# Designing a minibinder against a LytR/AlgR response regulator

The target is a response regulator of the LytR/AlgR family from Actinomyces.

Target sequence: MKVTISIDPGLHETEVEVRAAALDEEVRRIESALTGLGAAPRLTATAGDRTVLLDPRRVLRFYTRDKKVLAQDAAGHWQVHHRLHELESMLPARDFIRINQGEIVNLAQVAFLDLSGTGTIGIQLKDGTRCFVSRRSIPRFKASLGL

Starting binder sequence: QPPPLAAAAAALGFAAFRIRRPNGEVRLMLMALENRERFRRDPEAFRRFLREQGILREDDEIELFDQ

Folding the sequences together gives this model.
Amino acid sequence: MKVTISIDPGLHETEVEVRAAALDEEVRRIESALTGLGAAPRLTATAGDRTVLLDPRRVLRFYTRDKKVLAQDAAGHWQVHHRLHELESMLPARDFIRINQGEIVNLAQVAFLDLSGTGTIGIQLKDGTRCFVSRRSIPRFKASLGL
Amino acid sequence: QPPPLAAAAAALGFAAFRIRRPNGEVRLMLMALENRERFRRDPEAFRRFLREQGILREDDEIELFDQ
């Protein structure tokens, strides 16, 4: 196992990257050791035959499609094995906001908000994806922004 | 009452701005602060980016809140 330490004064927190050919027992033991040191939990996700551990902070949104819950990040769309309400309970509520029946957005990945509409709020994520806050969700969404 | 929009947005890493249509319609927008810095560095390149994203139309004006 190769270990490299790189110091970057621009970082706001310590980062650990595990690069491996497969999600195997060695990788799982490393992840468990990091969790024991207080590292944020990762989400197991799949796309076809590929399995990855996602960092929720890099996920732009979670959404439902074809009875599955997907996480969208810079690399693509991954099936996660949690329901949206479970993700709401697991993830920091200040950062991960349920915006309608089928979507949770990560506020840290929002590029633009359009507050002009009547009965909805428009969201554009950093990758250009457009989402909308349902009318029922607007009060909670505004409260999360301090509005 | 909630905090003023600009102050609340800044605490969360956003900056407020307006888009003014030629017909006088105004859209109130928030942008991530990193995009405000992109606008400051190269306003025309950023306007092209907003047009590509479908946010800005050709004849729209951008108005920043002066803070």
């Amino acid at each position: 196992m190769k270990v490299t330490i790189s110091i970057d004064p621009g970082l706001h927190e310590t980062e650990v990257e595990v690069r491996a050919a497969a999600l195997d027992e060695e990788v799982r033991r490393i992840e468990s050791a990091l969790t024991g040191l207080g590292a944020a939990p990762r989400l197991t996700a799949t796309a076809g035959d590929r399995t990855v551990l996602l960092d929720p902070r890099r996920v732009l949104r979670f959404y439902t499609r074809d009875k599955k819950v997907l996480a969208q990040d810079a690399a693509g769309h991954w099936q996660v094995h949690h329901r949206l309400h479970e993700l709401e309970s697991m993830l920091p509520a200040r950062d991960f906001i349920r915006i309608n029946q089928g979507e949770i957005v990560n506020l840290a990945q929002v590029a633009f908000l359009d507050l002009s509409g009547t009965g909805t709020i428009g969201i554009q994520l950093k990758d250009g994806t457009r989402c909308f806050v349902s009318r029922r969700s607007i009060p909670r969404f505004k409260a999360s922004l301090g509005l | 009452q909630p905090p003023p929009l600009a102050a609340a947005a800044a605490a969360l890493g956003f900056a407020a701005f307006r888009i003014r249509r030629p017909n006088g319609e105004v859209r109130l927008m928030l942008m991530a602060l990193e995009n405000r810095e992109r606008f400051r560095r190269d306003p025309e390149a950023f306007r092209r980016f907003l047009r590509e994203q479908g946010i800005l139309r050709e004849d729209d004006e951008i108005e920043l809140f002066d803070q």

All structures and binding effects here come from predicting complexes and scoring their interfaces, not from measurement.

## P3R and L28D

What happens with P3R in the binder's first helix and L28D in its second strand?

The candidate ranks higher than the start and becomes the running best. Asp28 gives up leucine's packing against target Leu115 but keeps their backbone hydrogen bond. Pro3 only grazes target Gly146, and Arg3 has no lasting partner, so the contacts leave the gain unexplained.

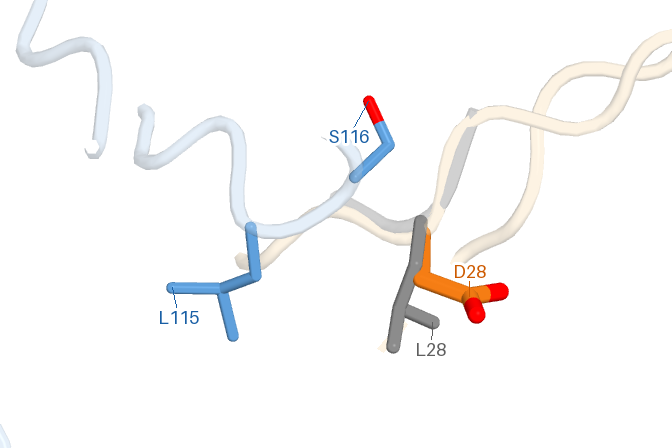
L28D beside target Leu115 and Ser116, with the old side chain gray, the new one orange and target residues blue. Only one of the repeated predictions is pictured each time, with dashes for its possible hydrogen bonds; the description keeps to bonds found in a majority of the models.

## D28G and F49L

How does D28G fare with F49L in the third helix?

The calculation strongly disfavors the pair. Gly28 still bonds to the backbone of target Leu115, but Leu49 loses phenylalanine's contact with target Phe112. Lost aromatic packing and a more flexible strand could both contribute.

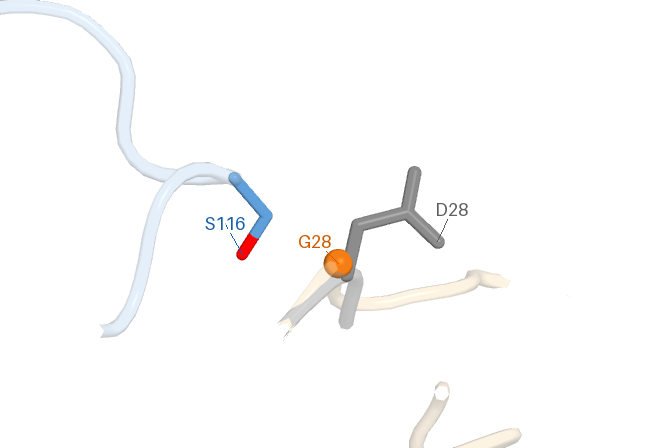
D28G beside target Ser116.

## F14Q and L50G

What about F14Q in the first strand and L50G in the third helix?

Binding is predicted to be weaker. Phe14 rests against target Val110, whereas Gln14 only brushes target Leu107, and Gly50 has no side chain to cover target Phe112. Both replacements remove hydrophobic packing, apparently outweighing new contacts elsewhere.

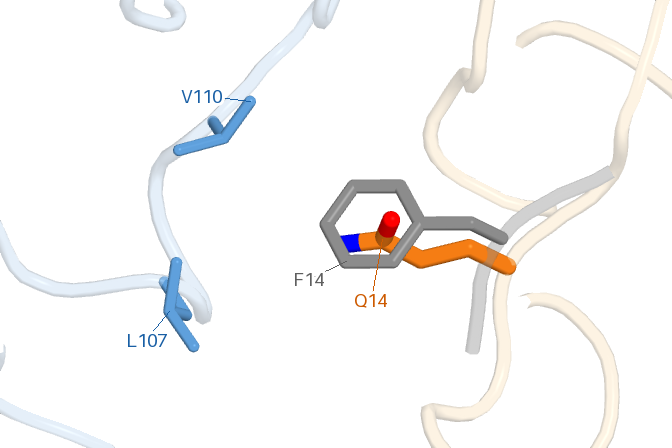
F14Q with target Leu107 and Val110.

## D28E and L30V

What do D28E and L30V do in the second strand?

They rank far below the running best. Both positions keep their backbone hydrogen bonds, but where Leu30 spans target Leu113 and Leu115, Val30 reaches only Leu113. Valine may be too short for this patch.

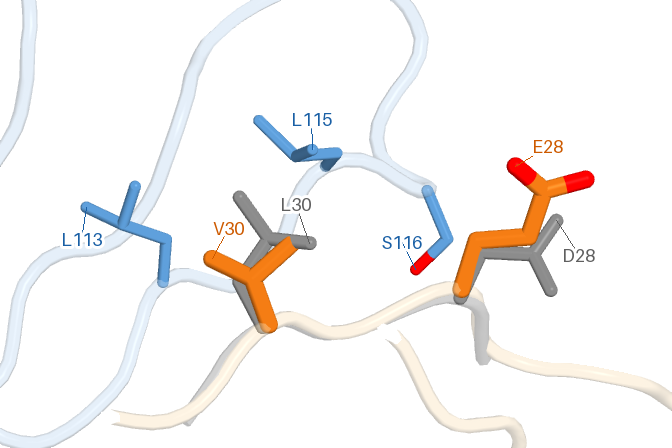
L30V and D28E with target Leu113, Leu115 and Ser116.

## A11R and L12H

How does the design respond to A11R and L12H in the first helix?

It is predicted to bind more tightly, and both replacements are carried forward. His12 preserves leucine's packing against target Leu145 and adds hydrogen bonds to the backbone of target Ser144 and Leu145. Binder Phe14 also gains contact with that leucine. Position 11 makes no steady contact either way, so histidine is the likelier contributor, though it is not tested alone.

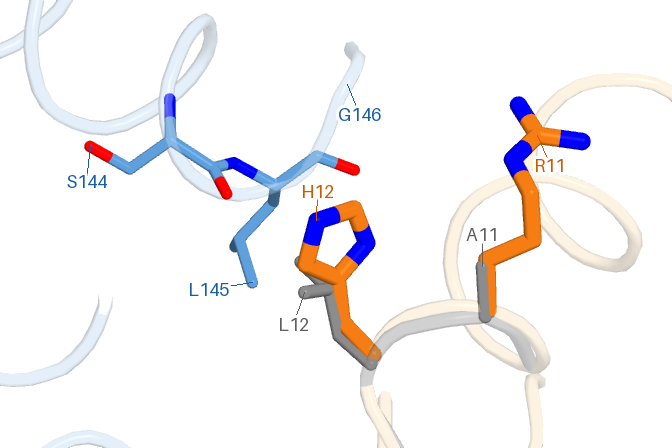
L12H and A11R with target Ser144, Leu145 and Gly146.

## P4R and L5I

What follows from P4R and L5I, early in the same helix?

The calculation favors this candidate, making it the running best. Position 4 stays off the target, and Ile5 keeps target Leu147 while releasing Leu115. Farther away, binder Gln53 and Gly54 gain hydrogen bonds to target Gln124 and Arg130, while binder Phe46 leaves target Phe112. The benefit may come from a shift in how the binder sits.

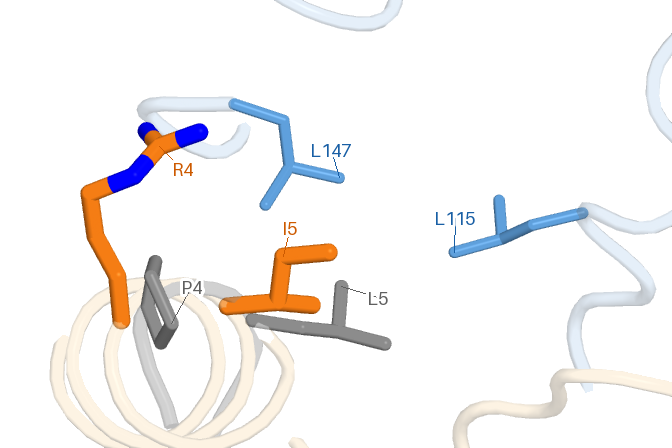
L5I and P4R with target Leu115 and Leu147.

## L30D and F49L

Where does a candidate with L30D and F49L rank?

Far lower. Asp30 keeps its backbone hydrogen bond but no longer packs against target Leu113 and Leu115, and Leu49 lets go of target Phe112. A carboxylate is probably costly among leucines, which cannot replace the water around its charge.

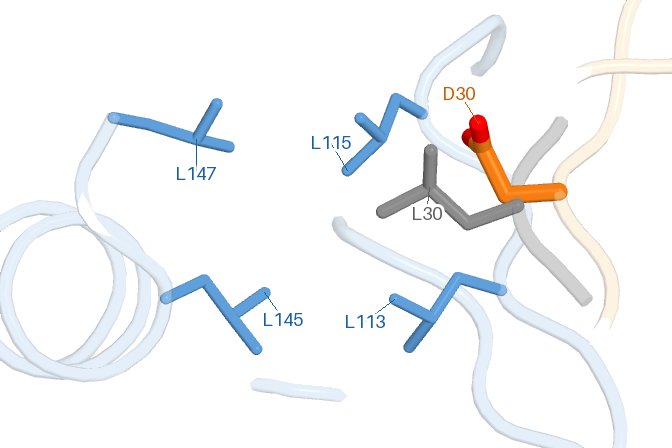
L30D with target Leu113, Leu115, Leu145 and Leu147.

## R27K and M29L

What is the effect of R27K and M29L in the second strand?

The predicted effect is negative. Lys27 retains the salt bridge to target Asp114, and Leu29 touches that residue as methionine does, so local contacts offer no explanation. The cost may lie in the hydrogen bonds that binder Gln53 and Gly54 lose.

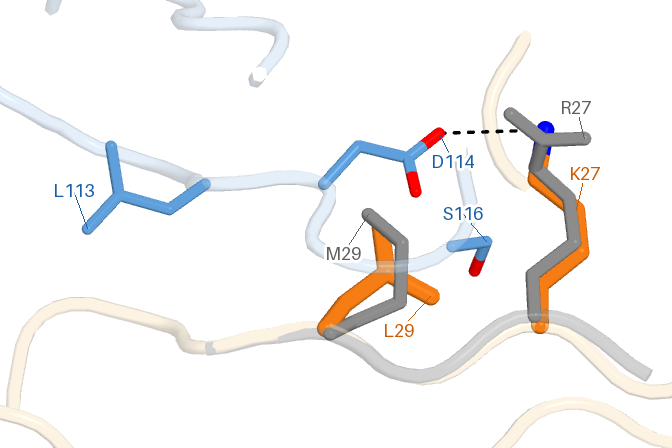
R27K and M29L with target Leu113, Asp114 and Ser116.

## F17Y and R27K

And if R27K comes with F17Y in the first strand?

The result is far inferior by the score. Tyr17 still meets target Phe112 and Lys27 still pairs with target Asp114, but binder Gln53 loses its hold on target Phe112 and Gln124. The added hydroxyl may fit poorly in a hydrophobic cluster.

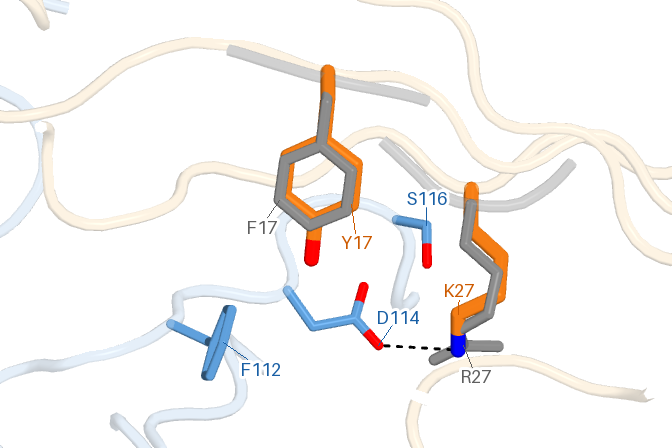
R27K and F17Y with target Phe112, Asp114 and Ser116.

## M31L and A32D

How do M31L and A32D fare at the end of the second strand?

Much weaker binding is predicted. Leu31 maintains contact with target Phe112, and Asp32 keeps its backbone bond to target Ala111 while adding a salt bridge to target Lys126. Binder Glu34, however, loses its bridge to that lysine, so the new charge may merely displace an existing partner.

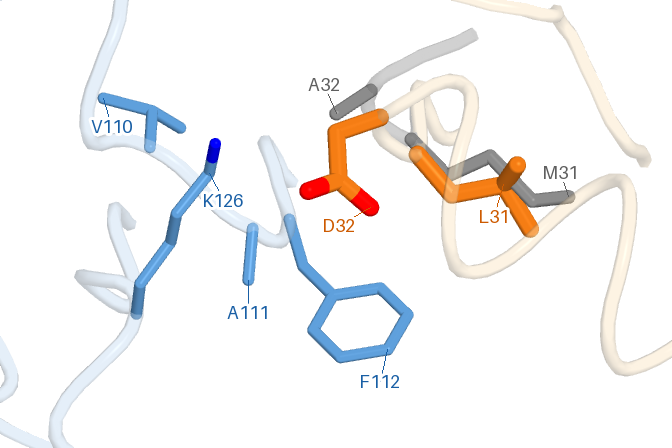
A32D and M31L with target Val110, Ala111, Phe112 and Lys126.

## F17M and R27Y

What comes of combining F17M with R27Y?

The combination is strongly disfavored by the calculation. Tyr27 still lies against target Ser116 but, being uncharged, forfeits the salt bridge to target Asp114. Met17 touches target Phe112 without offering an aromatic ring. Either change could matter.

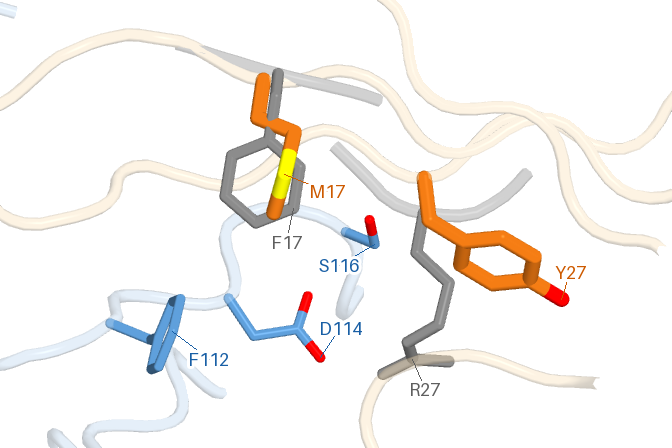
R27Y and F17M with target Phe112, Asp114 and Ser116.

## D28E and Q53L

What if D28E accompanies Q53L in the third helix?

The candidate ranks much lower. Glu28 keeps aspartate's hydrogen bonds to target Leu115 and Ser116. Leu53 stays against target Phe112, but its backbone hydrogen bond moves from target Gln124 to Arg130, and binder Gly54 loses its own. These modest shifts do not clearly explain so large a drop.

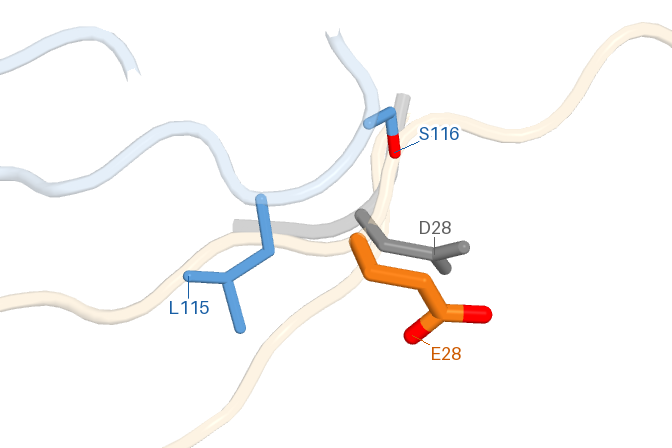
D28E with target Leu115 and Ser116.

## D28A and F49H

How does the calculation treat D28A with F49H?

It disfavors them heavily. Ala28 preserves the backbone hydrogen bonds, while His49 fails to keep phenylalanine's contact with target Phe112. A smaller, more polar ring seems a poor substitute here.

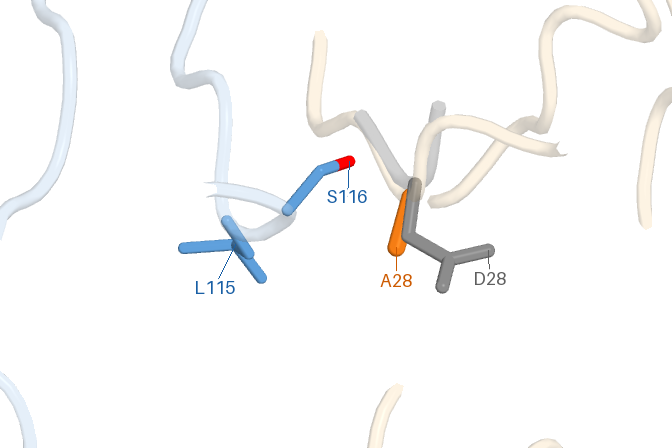
D28A with target Leu115 and Ser116.

## L30Y and Q53F

What happens when L30Y and Q53F introduce aromatic rings?

The predicted effect is large and negative. Tyr30 still contacts target Leu113 and Leu115, but neighboring binder Asp28 loses both backbone hydrogen bonds, suggesting that added bulk pries the strand away. Phe53 leaves target Phe112 to lie against target Gln124, Lys126 and Gly128.

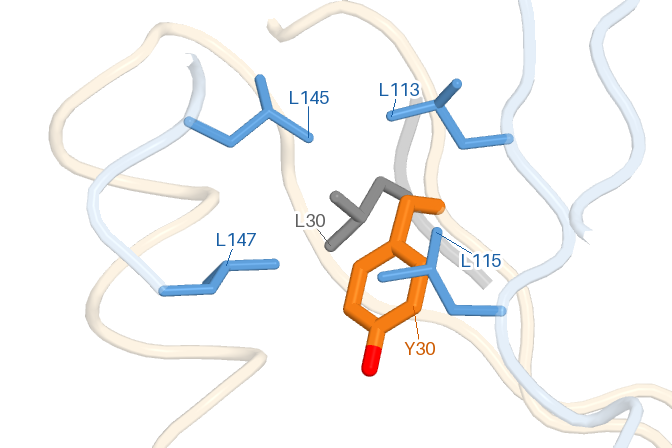
L30Y with target Leu113, Leu115, Leu145 and Leu147.

## A8G and L30K

What about A8G in the first helix together with L30K?

This binder is expected to bind much more weakly. Lys30 keeps leucine's contacts and also reaches target Leu147, but Gly8 loses alanine's faint touch, and binder His12 detaches from target Ser144 and Leu145. Glycine may loosen the helix, and lysine's charge may disturb the hydrophobic patch.

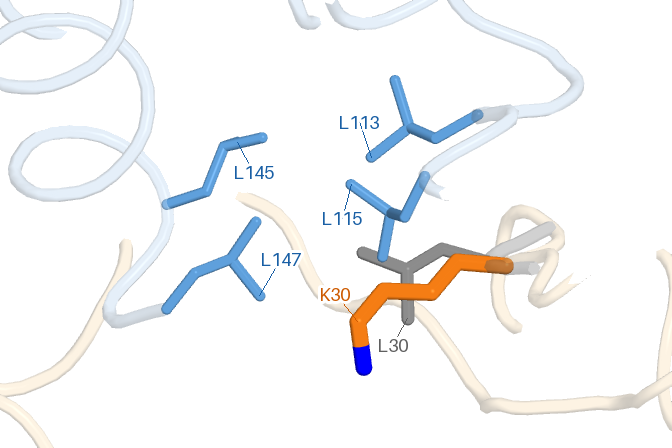
L30K with target Leu113, Leu115, Leu145 and Leu147.

## V26A and E34V

How do V26A in the second strand and E34V in the second helix compare with the running best?

They are inferior by the score. Position 26 only skims target Ser116 with either side chain, while Val34 gives up the salt bridge to target Lys126, the more plausible cause.

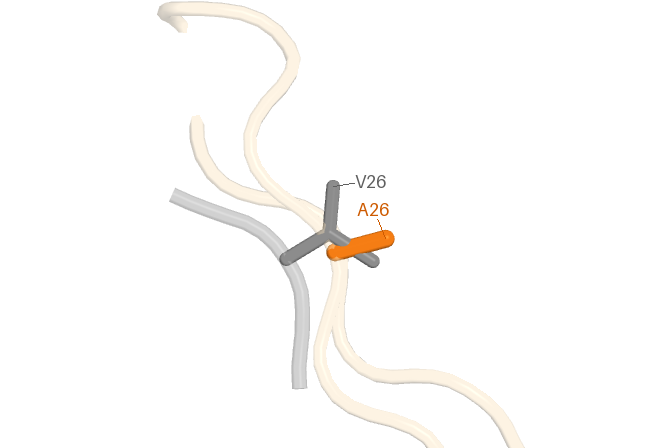
V26A, with no target residue near enough to be drawn.

## H12N and M29L

What results from H12N with M29L?

The pair ranks lower. Asn12 keeps histidine's packing and hydrogen bond with target Leu145 but misses target Ser144. Leu29 adds contact with target Leu113, yet binder Gln53 and Gly54 lose their hydrogen bonds, as in the earlier M29L candidate. Either replacement could be responsible.

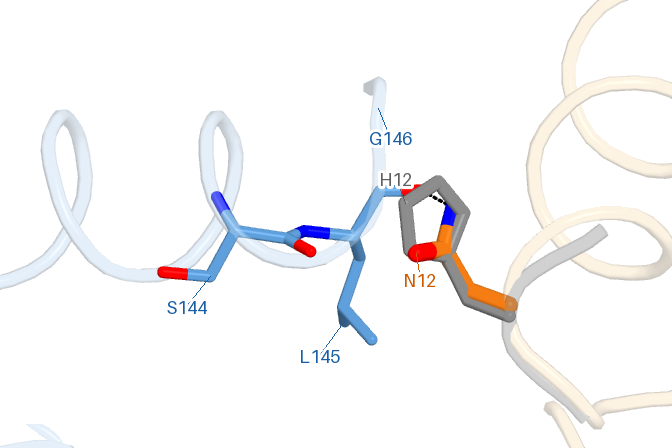
H12N with target Ser144, Leu145 and Gly146.

## F17Y and F49L

How do F17Y and F49L behave together?

They are predicted to weaken binding greatly. Tyr17 stays against target Phe112, but Leu49 and binder Gln53 both lose it. As in the other F49L candidates, thinner packing around that ring is a likely factor.

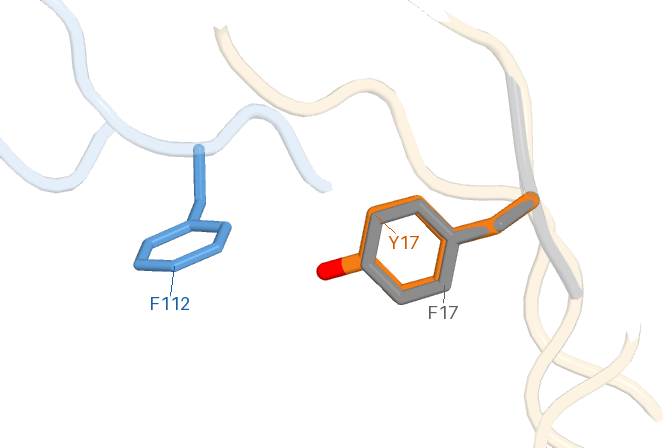
F17Y with target Phe112.

## P3R, P4R, L5I, A11R, L12H and L28D together

Which design ranks highest overall?

The running best with these six replacements ranks far above the start, and its interface is predicted with confidence.

Final binder sequence: QPRRIAAAAARHGFAAFRIRRPNGEVRDMLMALENRERFRRDPEAFRRFLREQGILREDDEIELFDQ

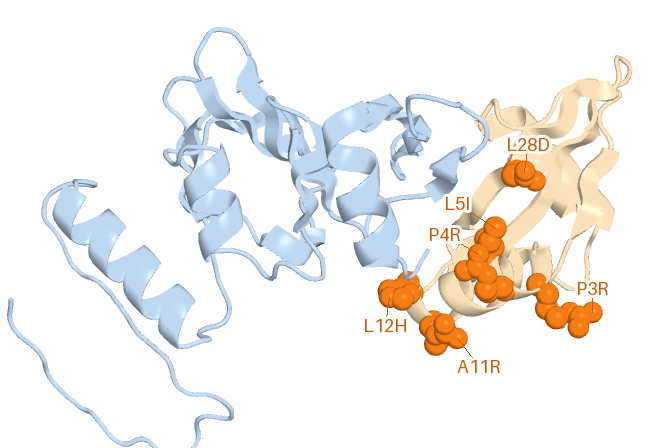
The whole final complex, with the target pale blue, the binder pale orange and side chains that differ from the start as orange spheres.

What does this target want from a binder?

The predictions favor a strand whose backbone pairs with target Leu115, Leu113 and Ala111 through binder positions 28, 30 and 32. Leucine suits position 30, where candidates with shorter, bulkier or charged side chains all rank far lower. Aspartate is the best-ranked choice at 28, though the hydrogen bonds there involve backbone.

They also favor surrounding target Phe112 with binder Phe17, Met31, Phe49, Leu50, Gln53 and Ile55, with binder Ile5 and Phe14 covering further hydrophobic surface. Among polar contacts, the preferred design pairs binder Arg27 with target Asp114, binder Glu34 with target Lys126, and binder His12 with the backbone of target Ser144 and Leu145.

Because replacements come in pairs, each single-position preference is an inference. Still, the predictions argue against replacing the phenylalanines at 14, 17 and 49, removing either salt bridge, or adding a competing acid at 32.